The most distinctive residue at this site was a phenylalanine on one of the target's strands, followed directly by a proline and a second phenylalanine. The target was a PemK/MazF family toxin from a bacterial type II toxin-antitoxin system, and the binder was a 94-residue minibinder. All structures and outcomes here are computed predictions, and real binding could differ.

Target sequence: MISKIHFLKRGDIVLVPFPFTDLSSTKVRPAVIVSSDPQKNDVIIAFISSVTDNIHACDVLLKNSDPHFAITGLKKESVFKMDKILTIASILIARKLGHTHASFHPKLDQALKTALDLR

Starting binder: MTAREILERLLRELEAFMREYDLQDSPVMRRMRAKIQAAIANVPPDVELPDMDDVDWDSPKGNIFFQIMALYSEMVRDMVEARRLIEERRRRRQ

Here is the predicted structure of the unmutated complex.
Amino acid sequence: MISKIHFLKRGDIVLVPFPFTDLSSTKVRPAVIVSSDPQKNDVIIAFISSVTDNIHACDVLLKNSDPHFAITGLKKESVFKMDKILTIASILIARKLGHTHASFHPKLDQALKTALDLR
Amino acid sequence: MTAREILERLLRELEAFMREYDLQDSPVMRRMRAKIQAAIANVPPDVELPDMDDVDWDSPKGNIFFQIMALYSEMVRDMVEARRLIEERRRRRQ
């Protein structure tokens, strides 16, 4: 099975539904695409959180003041948790929220290398 | 909702899918069911999971939330693949 009609790429920000939605609503959580392959049914994601209290080496902070904040589609200052990675079925992606600017990618790459113990 | 209630919902969804597609004897489906059943047995019974906007991924509740997401994604992958194979077989018999 091929992925969604348009190709998701590294650095895209997507919404993933969580199965604990109550009877009246569906809830979604933001994540960044770490890796995708258009010939596969899966993507690798890292979760994004608005909890900014304790930044670790595997975390990348995106501040509200970042000149490229708006293109992400995120509502507030967020932490990319590059050690909280998961392979998910592409069909689970509810929609694309936005994307990260290319200038942010080196920070994401370094955090991911740290999370995977790569040098 | 509590973590247990979420997992019990996942189990009901998987079992309904298994009945719909006549997959009661599928090894893949049985393994997925066993994983969900084990998670139900092992999860603290009263843990309320937070809104994701408030999720501290490094906290004990955040770890439970992450594990449920991993299990949910695995279940969905197995169900999608099982449906694909059944539909492919039906087309070949035409």

That phenylalanine, target Phe18, began in contact with the binder's first helix, long loop and third helix. The loop also reached target Lys81 and Lys84, while the third helix ran along target residues 84 to 92.

## Candidate 1: loop and third helix

Pro50→Met with Val76→Phe left predicted affinity flat, so the starting design remained the current lead. In the loop, Met50 reached target Phe18, where proline had no steady contact. In the third helix, Phe76 kept valine's contact with target Leu92 and added Ala89 and Ile91. However, binder Leu49 lost target Phe18 and binder Ala70 lost target Leu86, which may have offset the gains.

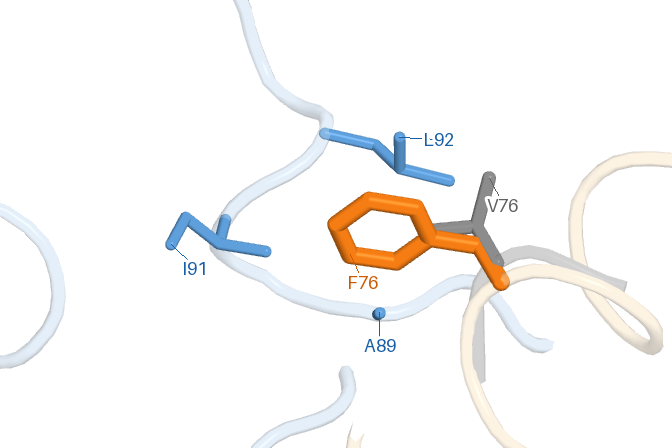
Val76→Phe beside target Ala89, Ile91 and Leu92, with the old side chain gray, the new one orange and the target blue. The close-ups each come from a single predicted structure, whose polar contacts are dashed; only those that persist from model to model count as bonds in the text.

## Candidate 2: positions 50 and 80

Pro50→Glu with Val80→Ile yielded a binder predicted to grip more firmly, and both edits were carried forward. Glu50, like proline, had no steady target contact. Ile80, in the third helix, grazed target Ala89 as well as the Ile91 that valine had brushed. Binder Asp53 gained a salt bridge to target Lys27, while binder Leu49 and Met69 lost target Phe18 and Phe47, respectively. The loop may have settled differently, but neither edit could be credited alone.

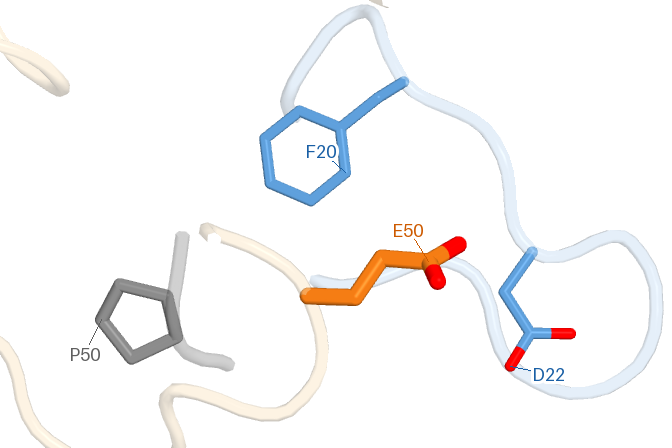
Pro50→Glu near target Phe20 and Asp22, with the old binder laid onto the new pose.

## Candidate 3: first helix and loop

The variant with Ile6→Leu and Met52→Pro was predicted to bind less strongly than the current lead and was dropped. In the first helix, Leu6 rested on target Phe18, whereas isoleucine had rested on Phe20. Pro52 kept the loop's backbone hydrogen bond to target Arg29. These small shifts did not clearly explain the decline.

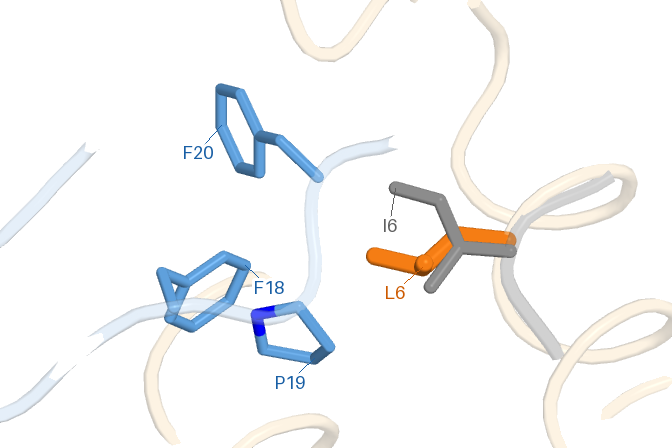
Ile6→Leu beside target Phe18, Pro19 and Phe20.

## Candidate 4: positions 6 and 72

In terms of predicted binding, Ile6→Phe with Tyr72→Leu was a large step backward and was discarded. Position 6 moved from target Phe20 to Pro19. In the third helix, Tyr72 had spanned target Pro19 and Leu92, but the shorter leucine only skimmed Pro19. The binder's Asp53 salt bridge also disappeared, although its Met69 regained target Phe47. Losing the ring that bridged two hydrophobic patches was a plausible cause, but the bulkier Phe6 could have contributed.

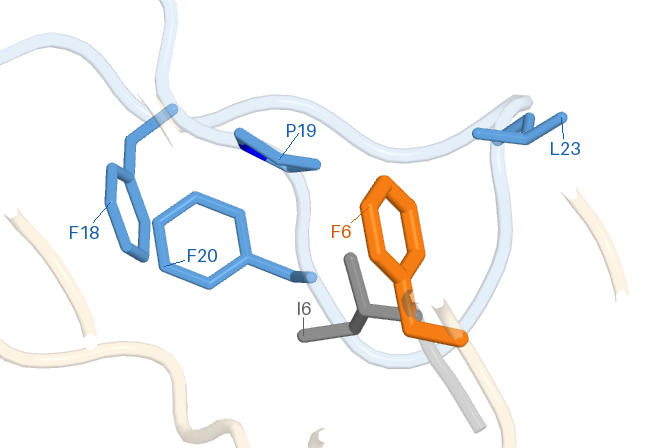
Ile6→Phe beside target Phe18, Pro19, Phe20 and Leu23.

## Candidate 5: serine in the third helix

Predicted affinity increased following Ser73→Ala, and this design became the current lead. Serine had hydrogen-bonded to the backbone of target Thr87 and lain against Ile88. Alanine gave up the bond but kept the Ile88 contact, and binder Met69 regained target Phe47. Alanine favors helices and has no hydroxyl to strip of water, which may have suited this hydrophobic spot better.

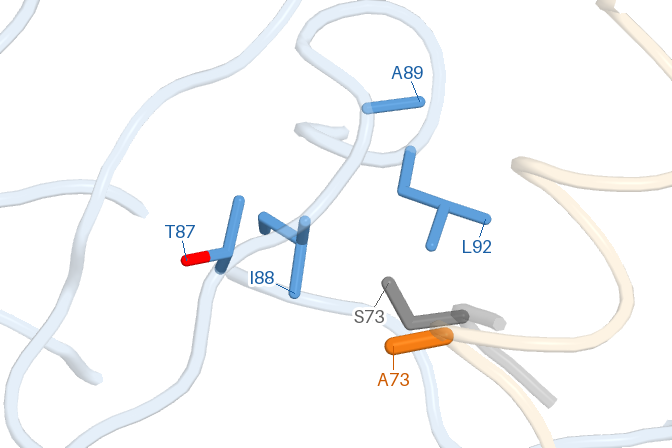
Ser73→Ala beside target Thr87, Ile88, Ala89 and Leu92.

## Candidate 6: two loop positions

Met52→Pro with Trp57→Asp came out level in predicted affinity and was not kept. Pro52 exchanged a backbone hydrogen bond to target Arg29 for packing against Lys27 and Arg29. Trp57 had lain against target Phe47, Lys81 and Lys84. Aspartate kept Lys81 and the backbone bond to Lys84, and formed a salt bridge with target Arg29. Binder Val55 lost its bond to target Ser49, while binder Met1 reached target Thr21. In such basic surroundings, charge pairing may have made up for the missing ring.

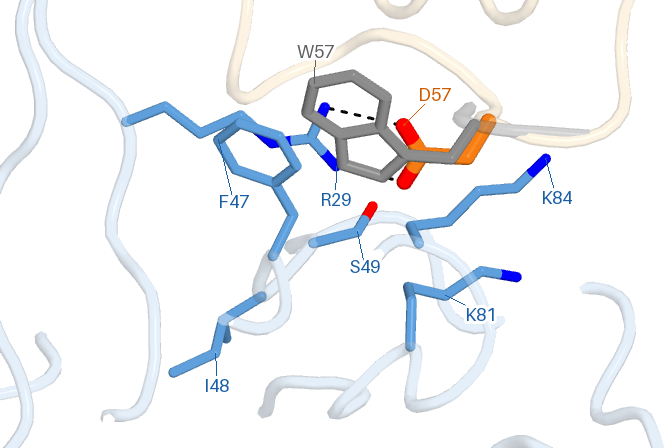
Trp57→Asp among target Arg29, Phe47, Ile48, Ser49, Lys81 and Lys84.

## Candidate 7: leucine in the loop

Leu49→Ala gave a binder expected to hold on about as firmly, so the current lead stayed. Leucine had only grazed target Phe18, and alanine made no steady contact, suggesting there was little to lose. Elsewhere, binder Ile6 gained target Pro19 and binder Phe66 lost target Ile85.

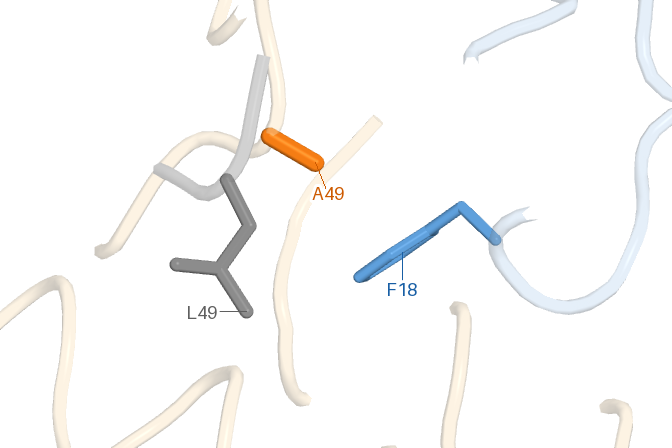
Leu49→Ala near target Phe18.

## Candidate 8: position 52 alone

The Met52→Pro variant was predicted to bind about as strongly as the current lead and was set aside. The backbone hydrogen bond to target Arg29 vanished. Nearby, binder Asp54 traded its salt bridge with target Lys76 for contacts with Ser49 and Ser50, including a bond to the Ser50 backbone. The loop seemed able to exchange one set of contacts for another.

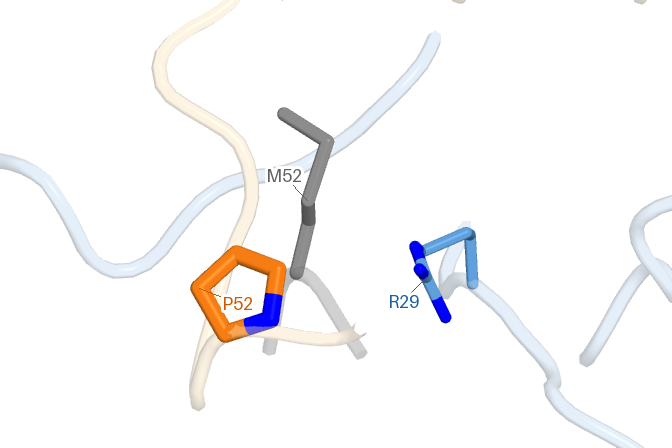
Met52→Pro near target Arg29.

## Candidate 9: phenylalanine in the third helix

Phe65→Gln was neither a gain nor a loss in modelled binding and was not adopted. The ring had rested on target Phe18 and Arg29. Glutamine still touched Phe18 and hydrogen-bonded to Arg29, which binder Trp57 now also contacted. Between an aromatic and a charged neighbor, either chemistry apparently served.

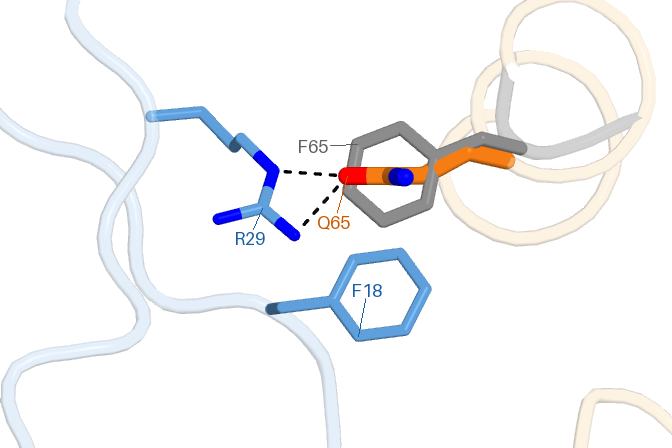
Phe65→Gln beside target Phe18 and Arg29.

## Candidate 10: aspartate in the loop

Computed affinity was maintained following Asp51→Ser, and the current lead was unchanged. Asp51 had paired with target Lys27 in the starting design but had no steady partner in the current lead. Serine found none either, so removing the charge presumably cost little.

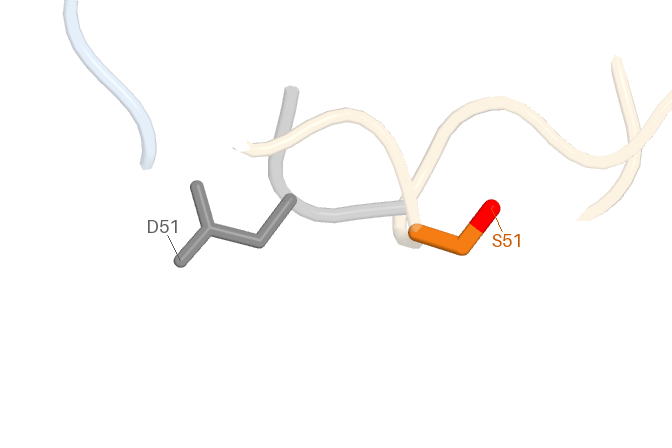
Asp51→Ser, with the old binder laid onto the new pose and no target residue close enough to draw.

## Candidate 11: neighbors in the third helix

Ile68→Val with Met69→Phe registered no real change in predicted affinity, and neither was kept. Valine lost isoleucine's faint contact with target Pro19. Methionine had touched target Phe18 and Phe47, whereas Phe69 reached Val16, Pro19, Phe47 and Leu86. Binder Arg77 lost its hydrogen bond to the target Thr87 backbone, possibly cancelling any benefit of the wider packing.

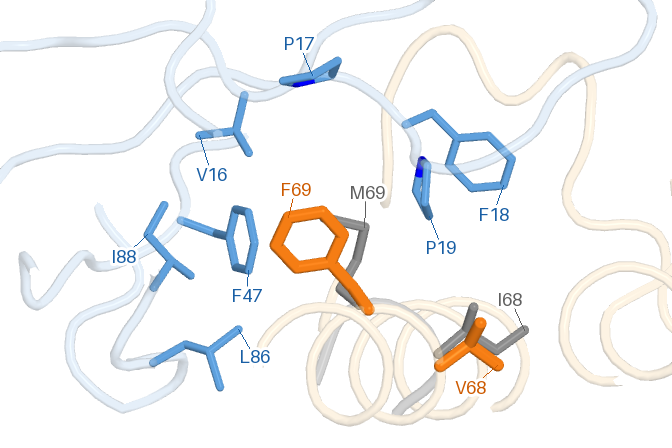
Met69→Phe and Ile68→Val near target Val16, Pro17, Phe18, Pro19, Phe47, Leu86 and Ile88.

## Candidate 12: glutamate in the first helix

Glu13→Asp produced a binder predicted to grip just as firmly, and the current lead stood. Neither acid made steady contact with the target. Binder Arg9 picked up target Thr21, and binder Glu50 came near the like-charged target Asp22, with no evident net effect.

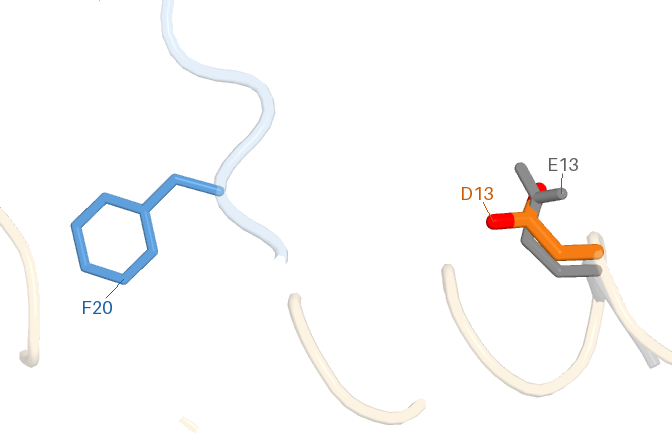
Glu13→Asp near target Phe20.

## Candidate 13: leucine in the first helix

The Leu10→Met variant was expected to bind about as strongly and was not carried forward. Leucine had brushed target Pro19, while the more flexible methionine settled against Phe20. Either hydrophobic side chain seemed adequate here.

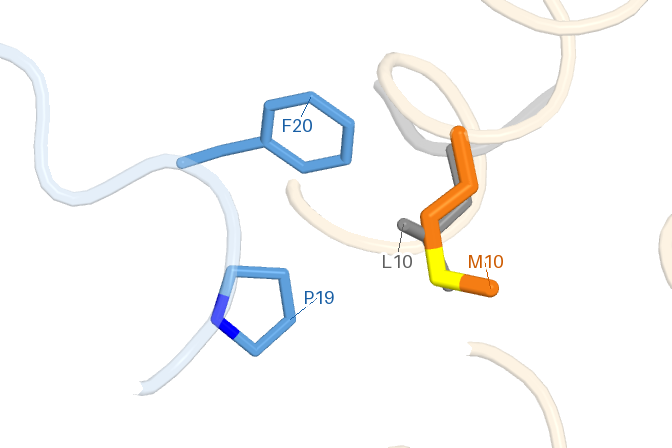
Leu10→Met beside target Pro19 and Phe20.

## Candidate 14: positions 6 and 57

For predicted binding, Ile6→Leu with Trp57→Asp was a draw, leaving the current lead in place. Leu6 added target Pro19 to the Phe18 and Phe20 that isoleucine had covered. Asp57 again paired with target Arg29 and touched Lys81, but lost tryptophan's contacts with Phe47 and Lys84. Binder Met52 and Val55 lost their backbone bonds, while binder Leu49 and Met52 gained target Phe18. Both edits from candidate 3 had now appeared without a penalty on this later lead, so that decline may have depended on context.

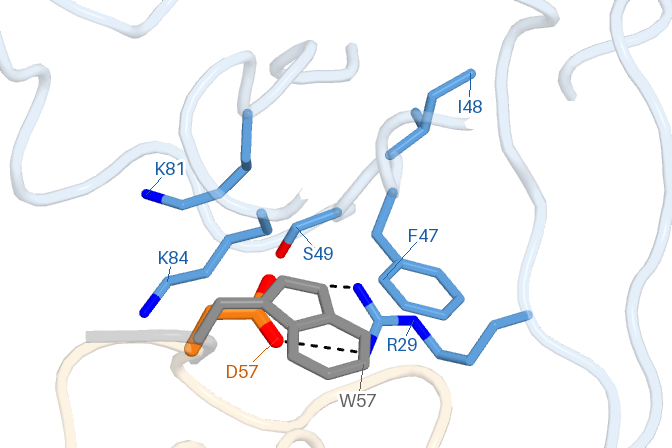
Trp57→Asp near target Arg29, Phe47, Ile48, Ser49, Lys81 and Lys84.

## Candidate 15: arginine in the third helix

Predicted affinity decreased following Arg77→His, so arginine stayed. It had hydrogen-bonded to the backbone of target Thr87 and lain against Ala89. Histidine did neither and only grazed target Asp42, probably because it lacked arginine's reach.

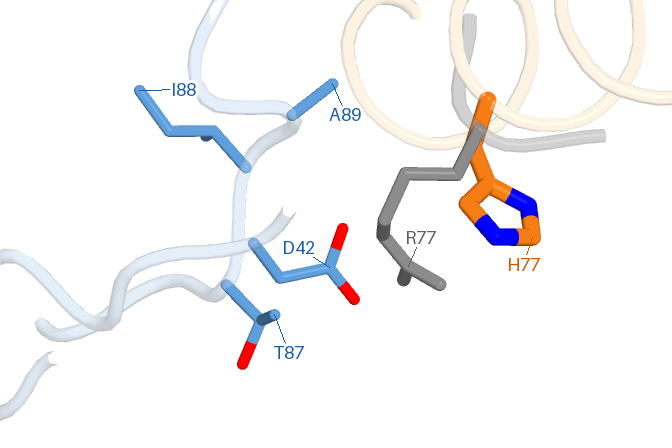
Arg77→His near target Asp42, Thr87, Ile88 and Ala89.

## Candidate 16: two loop aspartates

Asp54→Trp with Asp58→Arg sent predicted affinity sharply down, and the pair was rejected. Asp54 had hydrogen-bonded to target Ser50 and paired with Lys76, whereas tryptophan merely brushed Val51. Asp58 had bonded to target His56 and paired with Lys81, despite lying near target Asp59 and Asp83. Arginine found no steady partner. Binder Val55 and Asp56 also lost target Ser49 and Val51, respectively. Removing both acids likely unmoored this stretch of loop, though their separate shares were unknown.

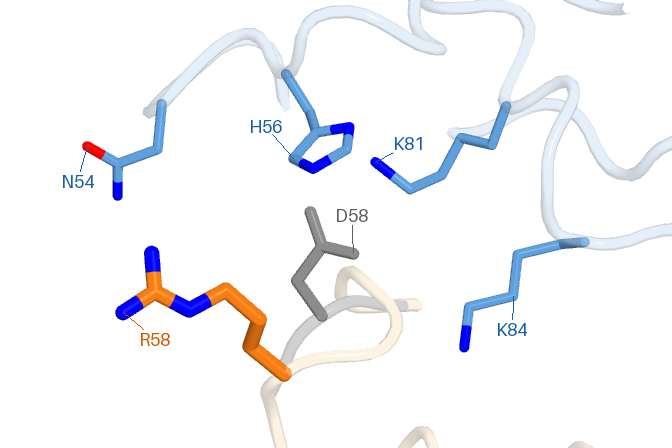
Asp58→Arg near target Asn54, His56, Lys81 and Lys84.

## Candidate 17: arginine in the first helix

Arg9→Leu yielded a binder with much the same predicted grip and was not kept. Both side chains lay against target Phe20, suggesting that this contact needed hydrocarbon more than charge.

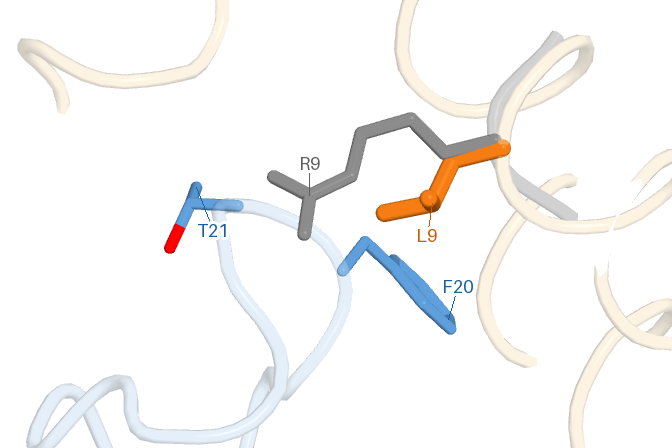
Arg9→Leu beside target Phe20 and Thr21.

## What the predictions favored

The best design overall was candidate 5, carrying Pro50→Glu, Ser73→Ala and Val80→Ile. It was predicted to bind far better than the start, with a confidently modelled interface.

Final binder: MTAREILERLLRELEAFMREYDLQDSPVMRRMRAKIQAAIANVPPDVELEDMDDVDWDSPKGNIFFQIMALYAEMVRDMIEARRLIEERRRRRQ

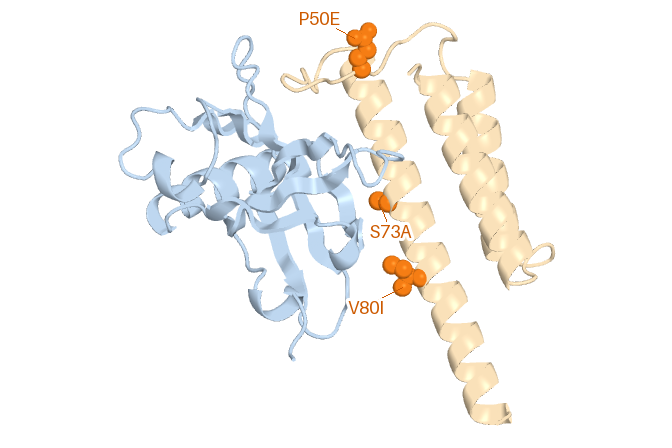
The whole final complex, with the target pale blue, the binder pale orange and side chains that differ from the start as orange spheres.

The predictions favored hydrophobic cover for target Phe18, Pro19, Phe20, Phe47 and Leu92, supplied by binder Ile6, Phe65, Phe66, Met69, Tyr72 and Val76. Along target residues 87 to 89, they preferred a small nonpolar residue at binder position 73 and the long arginine at 77. In the loop, they favored keeping binder Asp54 and Asp58 opposite target Lys76 and Lys81. Binder positions 57 and 65 accepted either a ring or a polar partner for target Arg29.

The changes to avoid were replacing both of those loop acids, shortening Arg77 to histidine, and trading Tyr72 for leucine while enlarging Ile6. Larger rings at binder positions 69 and 76, each tried alongside another edit, added contacts but brought no predicted gain.